Biochemist: The target is a DUF4286 family protein, with this sequence: MIIYNETYVVEASAEAEWLQWMRQEHIPAAMATGYFNSHKILEVVDSPNEGVTYCIQYLTDDMTKYYLFRDRHVHHLHTRHHQQFENRYVLFNSIMKTLN

The starting binder is a nanobody, numbered sequentially along its chain: QVQLQESGGGLVQPGGSLRLSCAASGFLFNILASSWVRQAPGEGREWVSFILSSSGSTYYADSVKGRFTIARDNVKNTLYLLMDSLKSDDTAVYYCAKLKQKNENNVGFYWGQGTQVTVSS

The predicted pose of the binder on its target:
């Protein structure tokens, strides 16, 4: 199973607005592409970072589906997010494979 | 049980237009997005367009951008795909799909039966 992970460090004052927008706009848009089977929203507890840290994980059974999502959707999804939350977040990406 | 039914497909010449419709019976709450997906013979499913329920924002695949328009009619509770400037590469079965929120971290798709679009010279 392939996990596309997005880690967001979000300014504490923007947290509630950000989480609502992620649940209502960003995550539905990513899921509506059909490239992922499911998603998870995780809060990173006990984080040393200032702000609040979330992981949004998208699951697919096929690395080719991740490549298609990356090539077709990541830029405009991240651009829309940036227009909404400029200067109030930092984003890190990783692509992972489950071992068991 | 939600059932989605597509209509409006058919045979059309290149450069022609079609309007696809998707009607829902037994509509469920918590729909996050409504979408059109197509499958050409011998190929995987390709997303075409979707519209978000909360904002009404629309998204299009690059292959159809500028030619296709997704729209909702809230009075008729119907999703449309307006297809202009059709090409042979648009030949496919077109499916309507709805993304439903099942719980805080789980979503699922409801699918229609599909409608055939054939573009031939």
């Amino acid at each position: 199973m392939i996990i596309y992970n997005e880690t967001y460090v979000v300014e504490a004052s923007a947290e509630a607005e950000w989480l609502q927008w992620m649940r209502q706009e960003h995550i539905p848009a990513a899921m509506a592409t059909g490239y992922f089977n499911s998603h998870k929203i995780l809060e990173v507890v006990d984080s040393p970072n200032e702000g609040v840290t979330y992981c949004i994980q998208y699951l697919t059974d096929d690395m080719t589906k991740y490549y298609l999502f990356r090539d077709r959707h990541v830029h405009h999804l991240h651009t829309r997010h940036h227009q909404q939350f400029e200067n109030r977040y930092v984003l890190f990406n990783s692509i992972m494979k489950t071992l068991n | 049980q939600v059932q989605l039914q597509e209509s409006g497909g058919g045979l059309v010449q290149p450069g022609g237009s079609l309007r696809l419709s998707c009607a829902a019976s037994g509509f469920l709450f918590n729909i996050l997005a409504s979408s059109w997906v197509r499958q050409a013979p011998g190929e995987g499913r390709e997303w075409v367009s979707f519209i978000l329920s909360s904002s009404g924002s629309t998204y299009y695949a690059d292959s159809v951008k500028g030619r296709f328009t997704i729209a909702r009619d809230n009075v008729k509770n119907t999703l449309y795909l307006l297809m202009d400037s059709l090409k042979s590469d648009d030949t496919a079965v077109y499916y309507c799909a709805k993304l439903k929120q099942k719980n805080e971290n789980n979503v699922g798709f409801y699918w229609g039966q599909g409608t055939q679009v054939t573009v031939s010279s």

Structural biologist: All the structures and binding effects here are computed predictions, not experimental measurements.

Biochemist: What does the binder swap Y59R do?

Structural biologist: It is predicted to strengthen binding. This CDR2 tyrosine lies against the target's H76 and R80 and hydrogen-bonds to R80. Arginine stays against H76 but bonds to the target's H73 and the backbone of R72, so its long, flexible hydrogen-bond donor may suit this polar helix. Although the binder's W47 and F50 lose some contacts, this design becomes the template, the best so far and the base for further swaps.

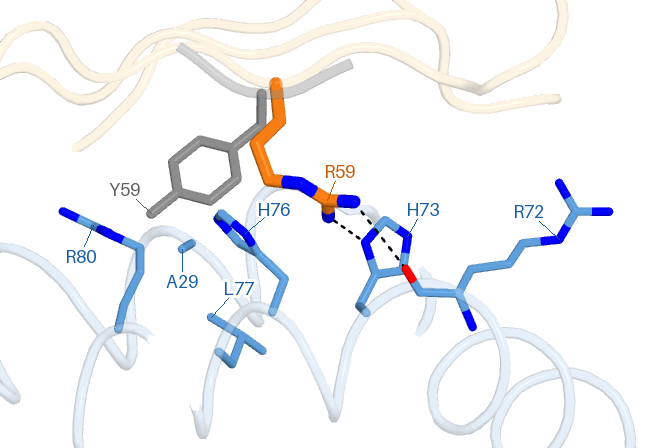
Y59R near target R72, H73, H76 and R80, with the old side chain gray, the new one orange and target residues blue. Dashes in these pictures mark polar contacts in a single prediction; the discussion ignores those that don't recur across predictions.

Biochemist: What about L52R, also in CDR2?

Structural biologist: That variant is predicted to bind far worse. Leucine nestles against the target's E25, P28 and A29, and with arginine the binder has no reliable placement. A long, charged side chain probably fits poorly on the nonpolar proline and alanine, even with a glutamate nearby.

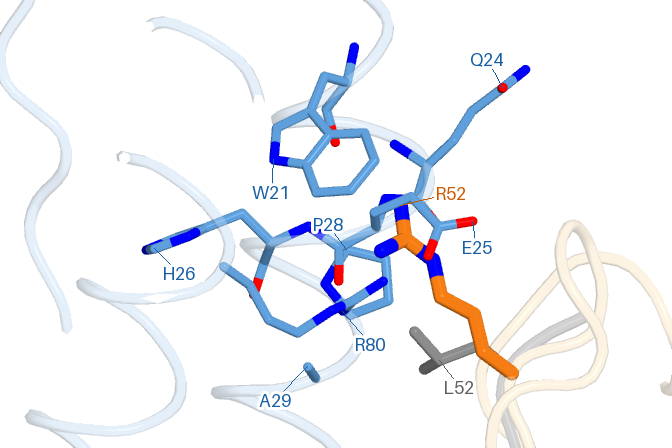
L52R laid onto the template's pose, near target E25, P28 and A29.

Biochemist: How does R59I/N105F/F109Y fare?

Structural biologist: It is predicted to weaken binding greatly. Isoleucine cannot make the side-chain hydrogen bonds of binder R59. In CDR3, N105 bonds through its backbone to target H39, while F109 only grazes target M31 and A32. The new complex is too uncertain to read, and no single swap can be blamed.

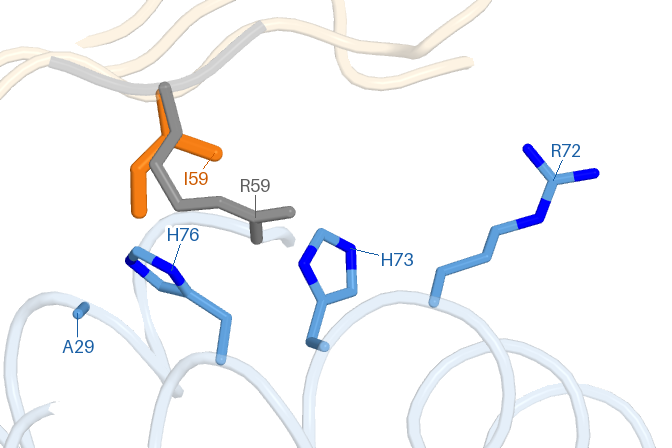
R59I laid onto the template's pose, near target R72, H73 and H76.

Biochemist: And F50N?

Structural biologist: Predicted binding is much weaker. This CDR2 phenylalanine covers the target's A29 and A32. The variant gives no dependable structure, but a small, polar asparagine would presumably leave those methyl groups poorly covered.

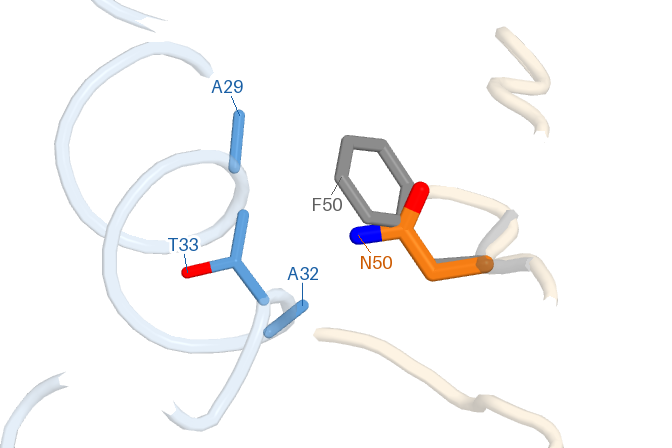
F50N laid onto the template's pose, near target A29, A32 and T33.

Biochemist: What happens with E104A in CDR3?

Structural biologist: It is predicted to bind about as well, and the template stays. Glutamate rests against target R23, making a salt bridge and a hydrogen bond from its own backbone. Alanine hardly reaches R23, which suggests that this charge pair adds little.

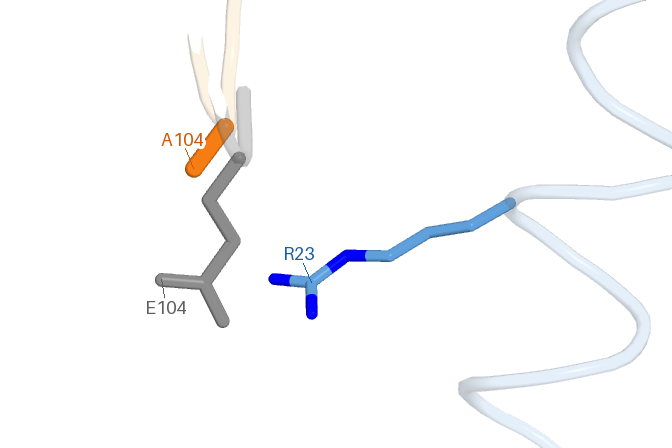
E104A beside target R23.

Biochemist: What does L52K do?

Structural biologist: It is predicted to weaken binding sharply. As with arginine, no trustworthy arrangement emerges to replace leucine's fit against target E25, P28 and A29. Both results suggest that this spot prefers a hydrophobic side chain to a positive one.

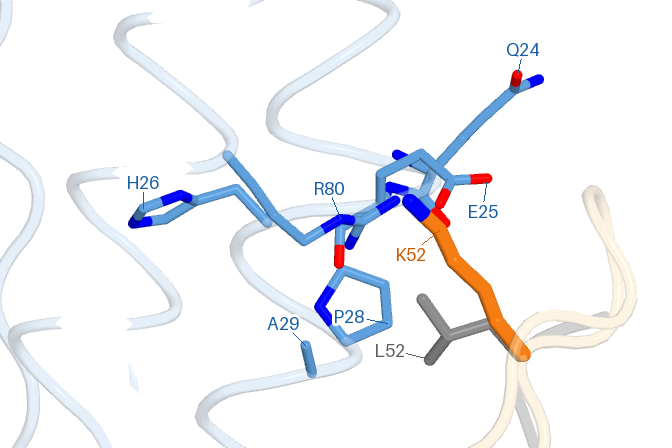
L52K laid onto the template's pose, near target E25, P28 and A29.

Biochemist: And S55K, farther along CDR2?

Structural biologist: This design is predicted to bind far worse. Serine hydrogen-bonds to target E25 through both its side chain and its backbone. Lysine could in principle pair with that glutamate, but the complex cannot be placed with confidence. The close approach may need a small residue.

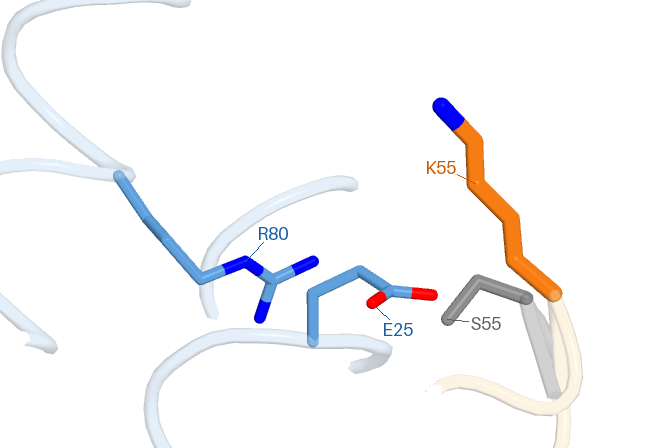
S55K laid onto the template's pose, near target E25 and R80.

Biochemist: What comes of F109L?

Structural biologist: It is predicted to bind better and becomes the template. Phenylalanine brushes target M31 and A32, and leucine touches M31 and G34 just as lightly. Elsewhere, binder S35 gains a hydrogen bond to the backbone of target A32, while binder S54 loses one to target E25. The smaller side chain may let the surfaces settle together, though its own contacts don't explain the gain.

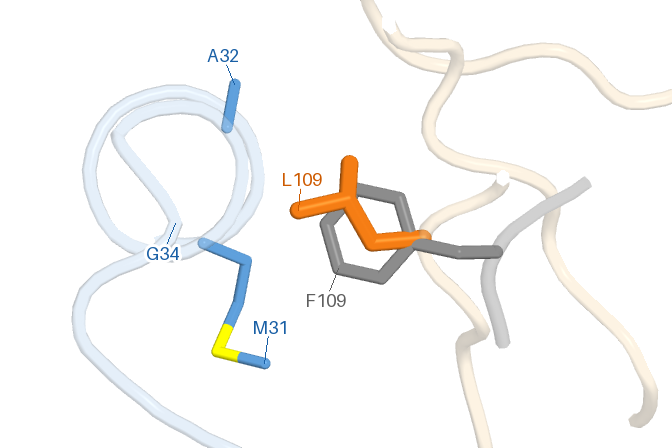
F109L near target M31, A32 and G34.

Biochemist: How about L99I/N106E/V107S, all in CDR3?

Structural biologist: This step is predicted to strengthen binding greatly, and all three swaps enter the template. Leucine 99 contacts target P28 and M31, whereas isoleucine sits on M31 and A32. Asparagine 106 has no steady partner, but glutamate forms a salt bridge with target K40. Valine 107 simply leans on target H39, while serine hydrogen-bonds to it through side chain and backbone, including a link between the two main chains.

Binder A33, S35 and R45 gain contacts too, although S55 loses its backbone bond and R59 lets go of target R72 and H73. A better polar match to the target strand carrying H39 and K40 is a plausible reason, but the credit belongs to the group.

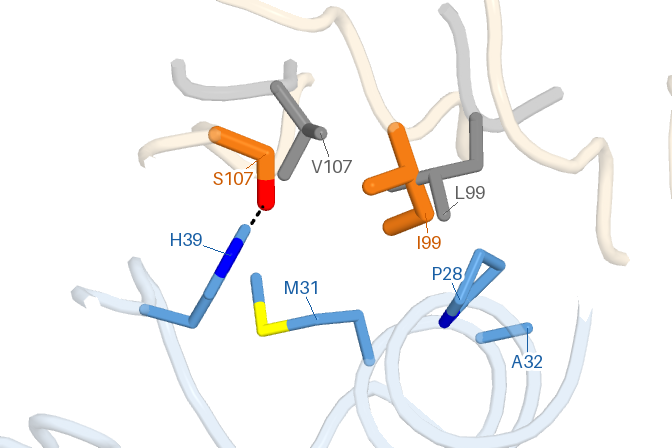
V107S and L99I near target P28, M31, A32 and H39.

Biochemist: What does L32Q do in CDR1?

Structural biologist: It is predicted to weaken binding. Both side chains lie against target P28, and glutamine adds a hydrogen bond to the backbone of target R23. However, binder N105 loses its backbone bond to target H39. The new bond may not repay that loss and the cost of putting a polar amide against proline.

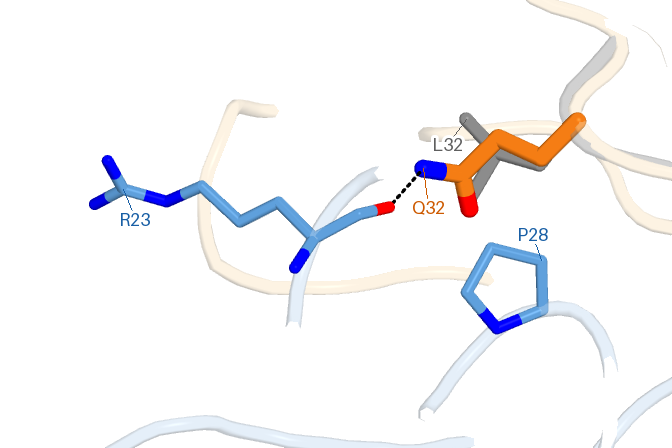
L32Q near target R23 and P28.

Biochemist: And S55T/R59K/E106L?

Structural biologist: Together they are predicted to bind much worse. In the template, these binder positions engage target E25, H76 and K40, respectively. Leucine cannot keep the salt bridge, and threonine and lysine alter the shape of the hydrogen-bonding groups. Without a reliable structure for the variant or separate swaps, the cause stays open.

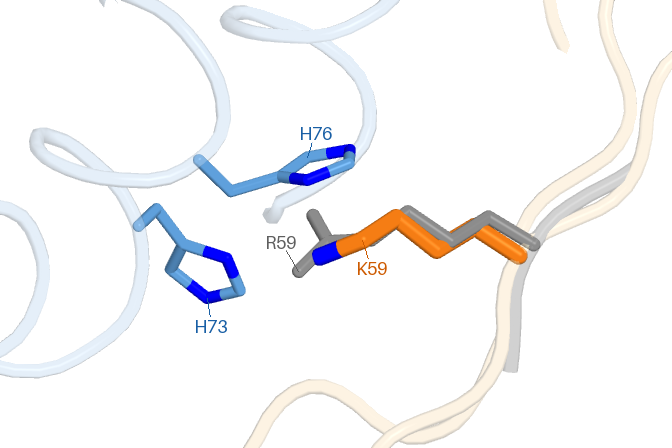
R59K near target H73 and H76.

Biochemist: What about E104D?

Structural biologist: Predicted binding is essentially unchanged, so the template keeps glutamate. The shorter aspartate retains the backbone hydrogen bond to target R23 but gives up the packing and salt bridge, which again look dispensable. Binder R59 regains a bond to target H73, while binder R45 loses one to target Y35.

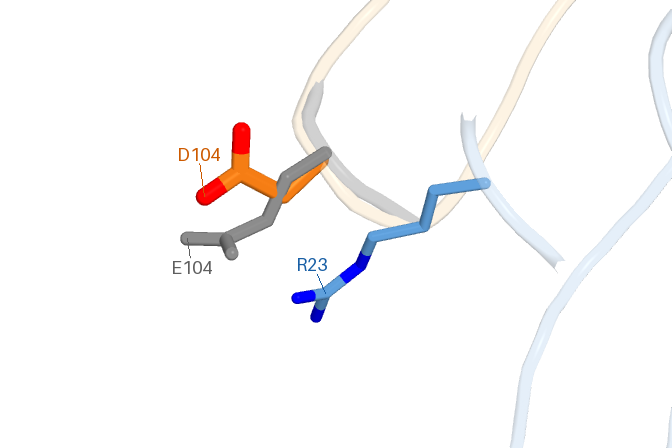
E104D beside target R23.

Biochemist: How does R59Y/I99L/E104A turn out?

Structural biologist: It is predicted to weaken binding greatly. Tyrosine 59 engages target R80 in place of H76, leucine 99 trades target A32 for P28, and alanine 104 keeps only the backbone bond to target R23. Binder A33, S54 and L109 also lose packing. Since E104A alone is neutral in an earlier template, suspicion falls on the other two swaps, but this step doesn't separate them.

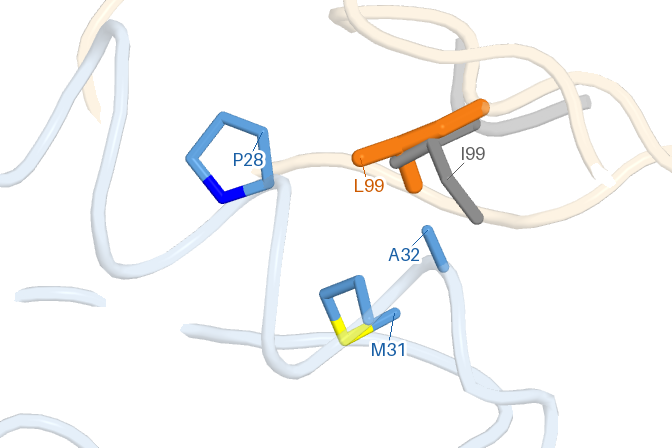
I99L near target P28, M31 and A32.

Biochemist: And R59Y/S107V/L109H?

Structural biologist: That combination is predicted to bind far worse, and the binder shifts on the target. Tyrosine 59 spreads over target A29, H76, L77 and R80, bonding to E25 and R80. Valine 107 exchanges serine's bonds to target H39 for contact with M31. Histidine 109 stays on target G34 but lacks the packing and main-chain bond that leucine now makes with N37. Binder S35 also releases target A32. The added CDR2 contacts apparently fail to offset these losses.

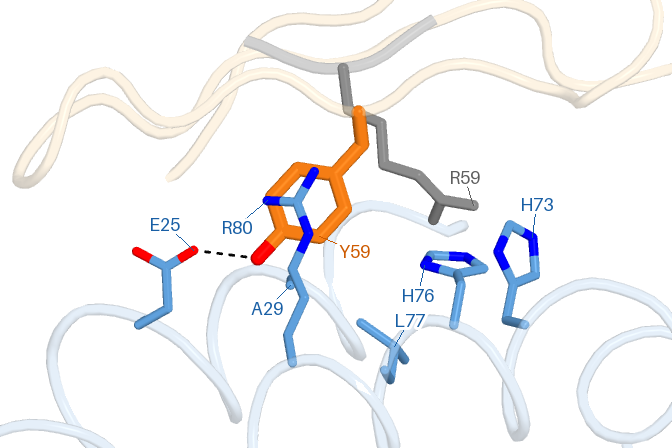
R59Y near target E25, A29, H76, L77 and R80.

Biochemist: What does R59Y do by itself?

Structural biologist: It is predicted to bind worse. Arginine lies against target H76 and hydrogen-bonds to it, whereas tyrosine does both with R80. Binder S54 gains a bond to the backbone of target Q24, yet arginine still seems the better match for the histidine patch. The drop is smaller than in the two combinations containing R59Y, suggesting that their other swaps also cost something.

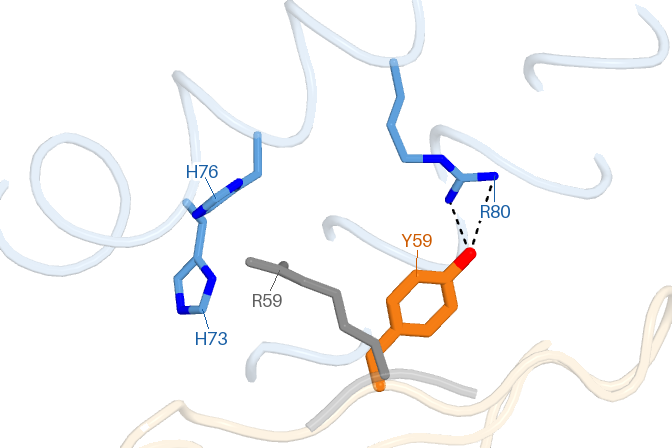
R59Y near target H73, H76 and R80.

Biochemist: What about E104A/S107V/L109R?

Structural biologist: Binding is predicted to weaken markedly. Alanine 104 holds target R23 only through its backbone. Valine 107 retains packing and a backbone bond at target H39, but loses serine's side-chain bond and main-chain pairing. Arginine 109 bonds to the backbone of target M31 and F36 while giving up N37, and binder N105 loses its main-chain link to target I41. Together, the swaps may loosen CDR3 from the target strand.

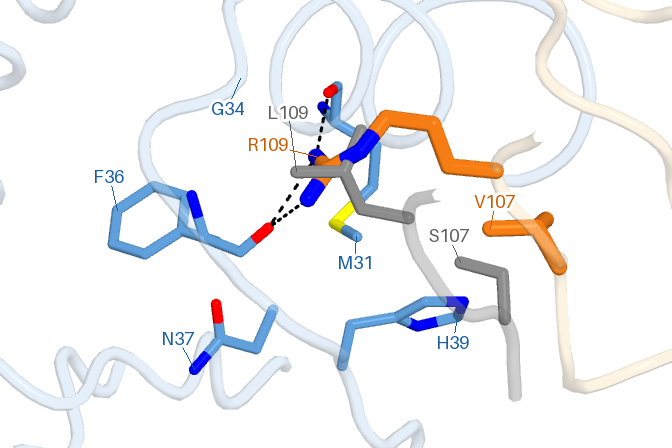
L109R and S107V near target M31, F36, N37 and H39.

Biochemist: And E104V?

Structural biologist: It is predicted to bind about the same, leaving the template as it is. Valine keeps the backbone hydrogen bond and the packing against target R23 without a salt bridge. As with alanine and aspartate, the side chain here seems to matter little.

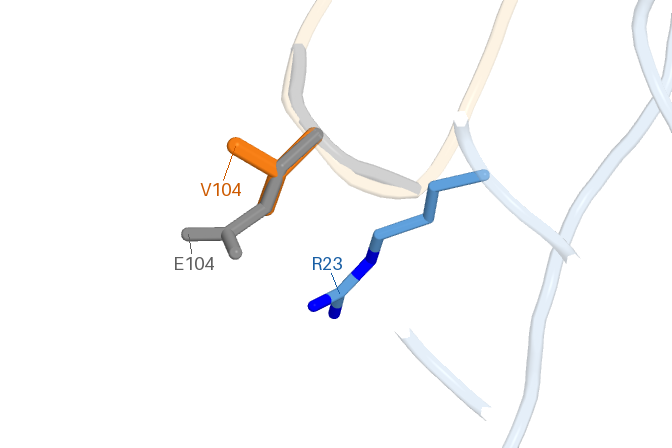
E104V beside target R23.

Biochemist: Which design comes out best overall?

Structural biologist: The one carrying Y59R/L99I/N106E/V107S/F109L. It is predicted to bind far better than the starting nanobody, with a confidently modelled interface. Its sequence is: QVQLQESGGGLVQPGGSLRLSCAASGFLFNILASSWVRQAPGEGREWVSFILSSSGSTRYADSVKGRFTIARDNVKNTLYLLMDSLKSDDTAVYYCAKIKQKNENESGLYWGQGTQVTVSS

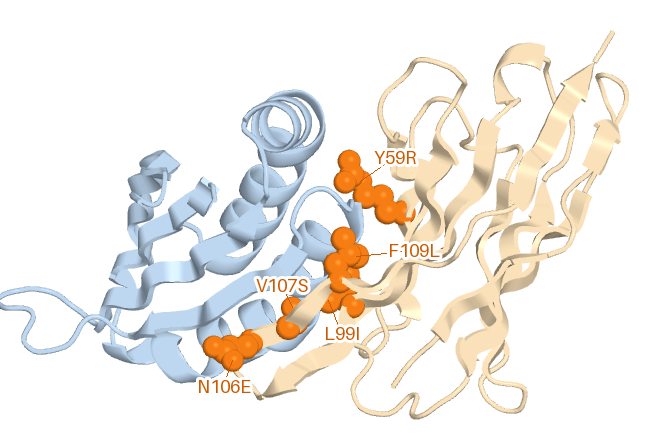
The whole final complex, with the target pale blue, the binder pale orange and side chains that differ from the start as orange spheres.

Biochemist: So what does this target want from a binder?

Structural biologist: The predictions favor hydrophobic cover for the target's helical patch of P28, A29, M31 and A32, supplied by binder L32, F50, L52 and I99. Around it, they favor a small hydrogen-bonding serine at binder position 55 for target E25, and arginine over tyrosine at 59 for the patch around target H76.

They also favor a CDR3 that pairs its backbone with the target strand from N37 to I41, through binder N105, S107 and L109, with acidic E106 facing target K40. Leucine at 109 has support as a single swap, whereas I99, E106 and S107 have it only in combination. Binder position 104 tolerates alanine, aspartate and valine.

The predictions argue against polar amides at binder positions 32 and 50, long positive side chains at 52 and 55, and combinations that disturb the strand pairing, even when they add contacts elsewhere.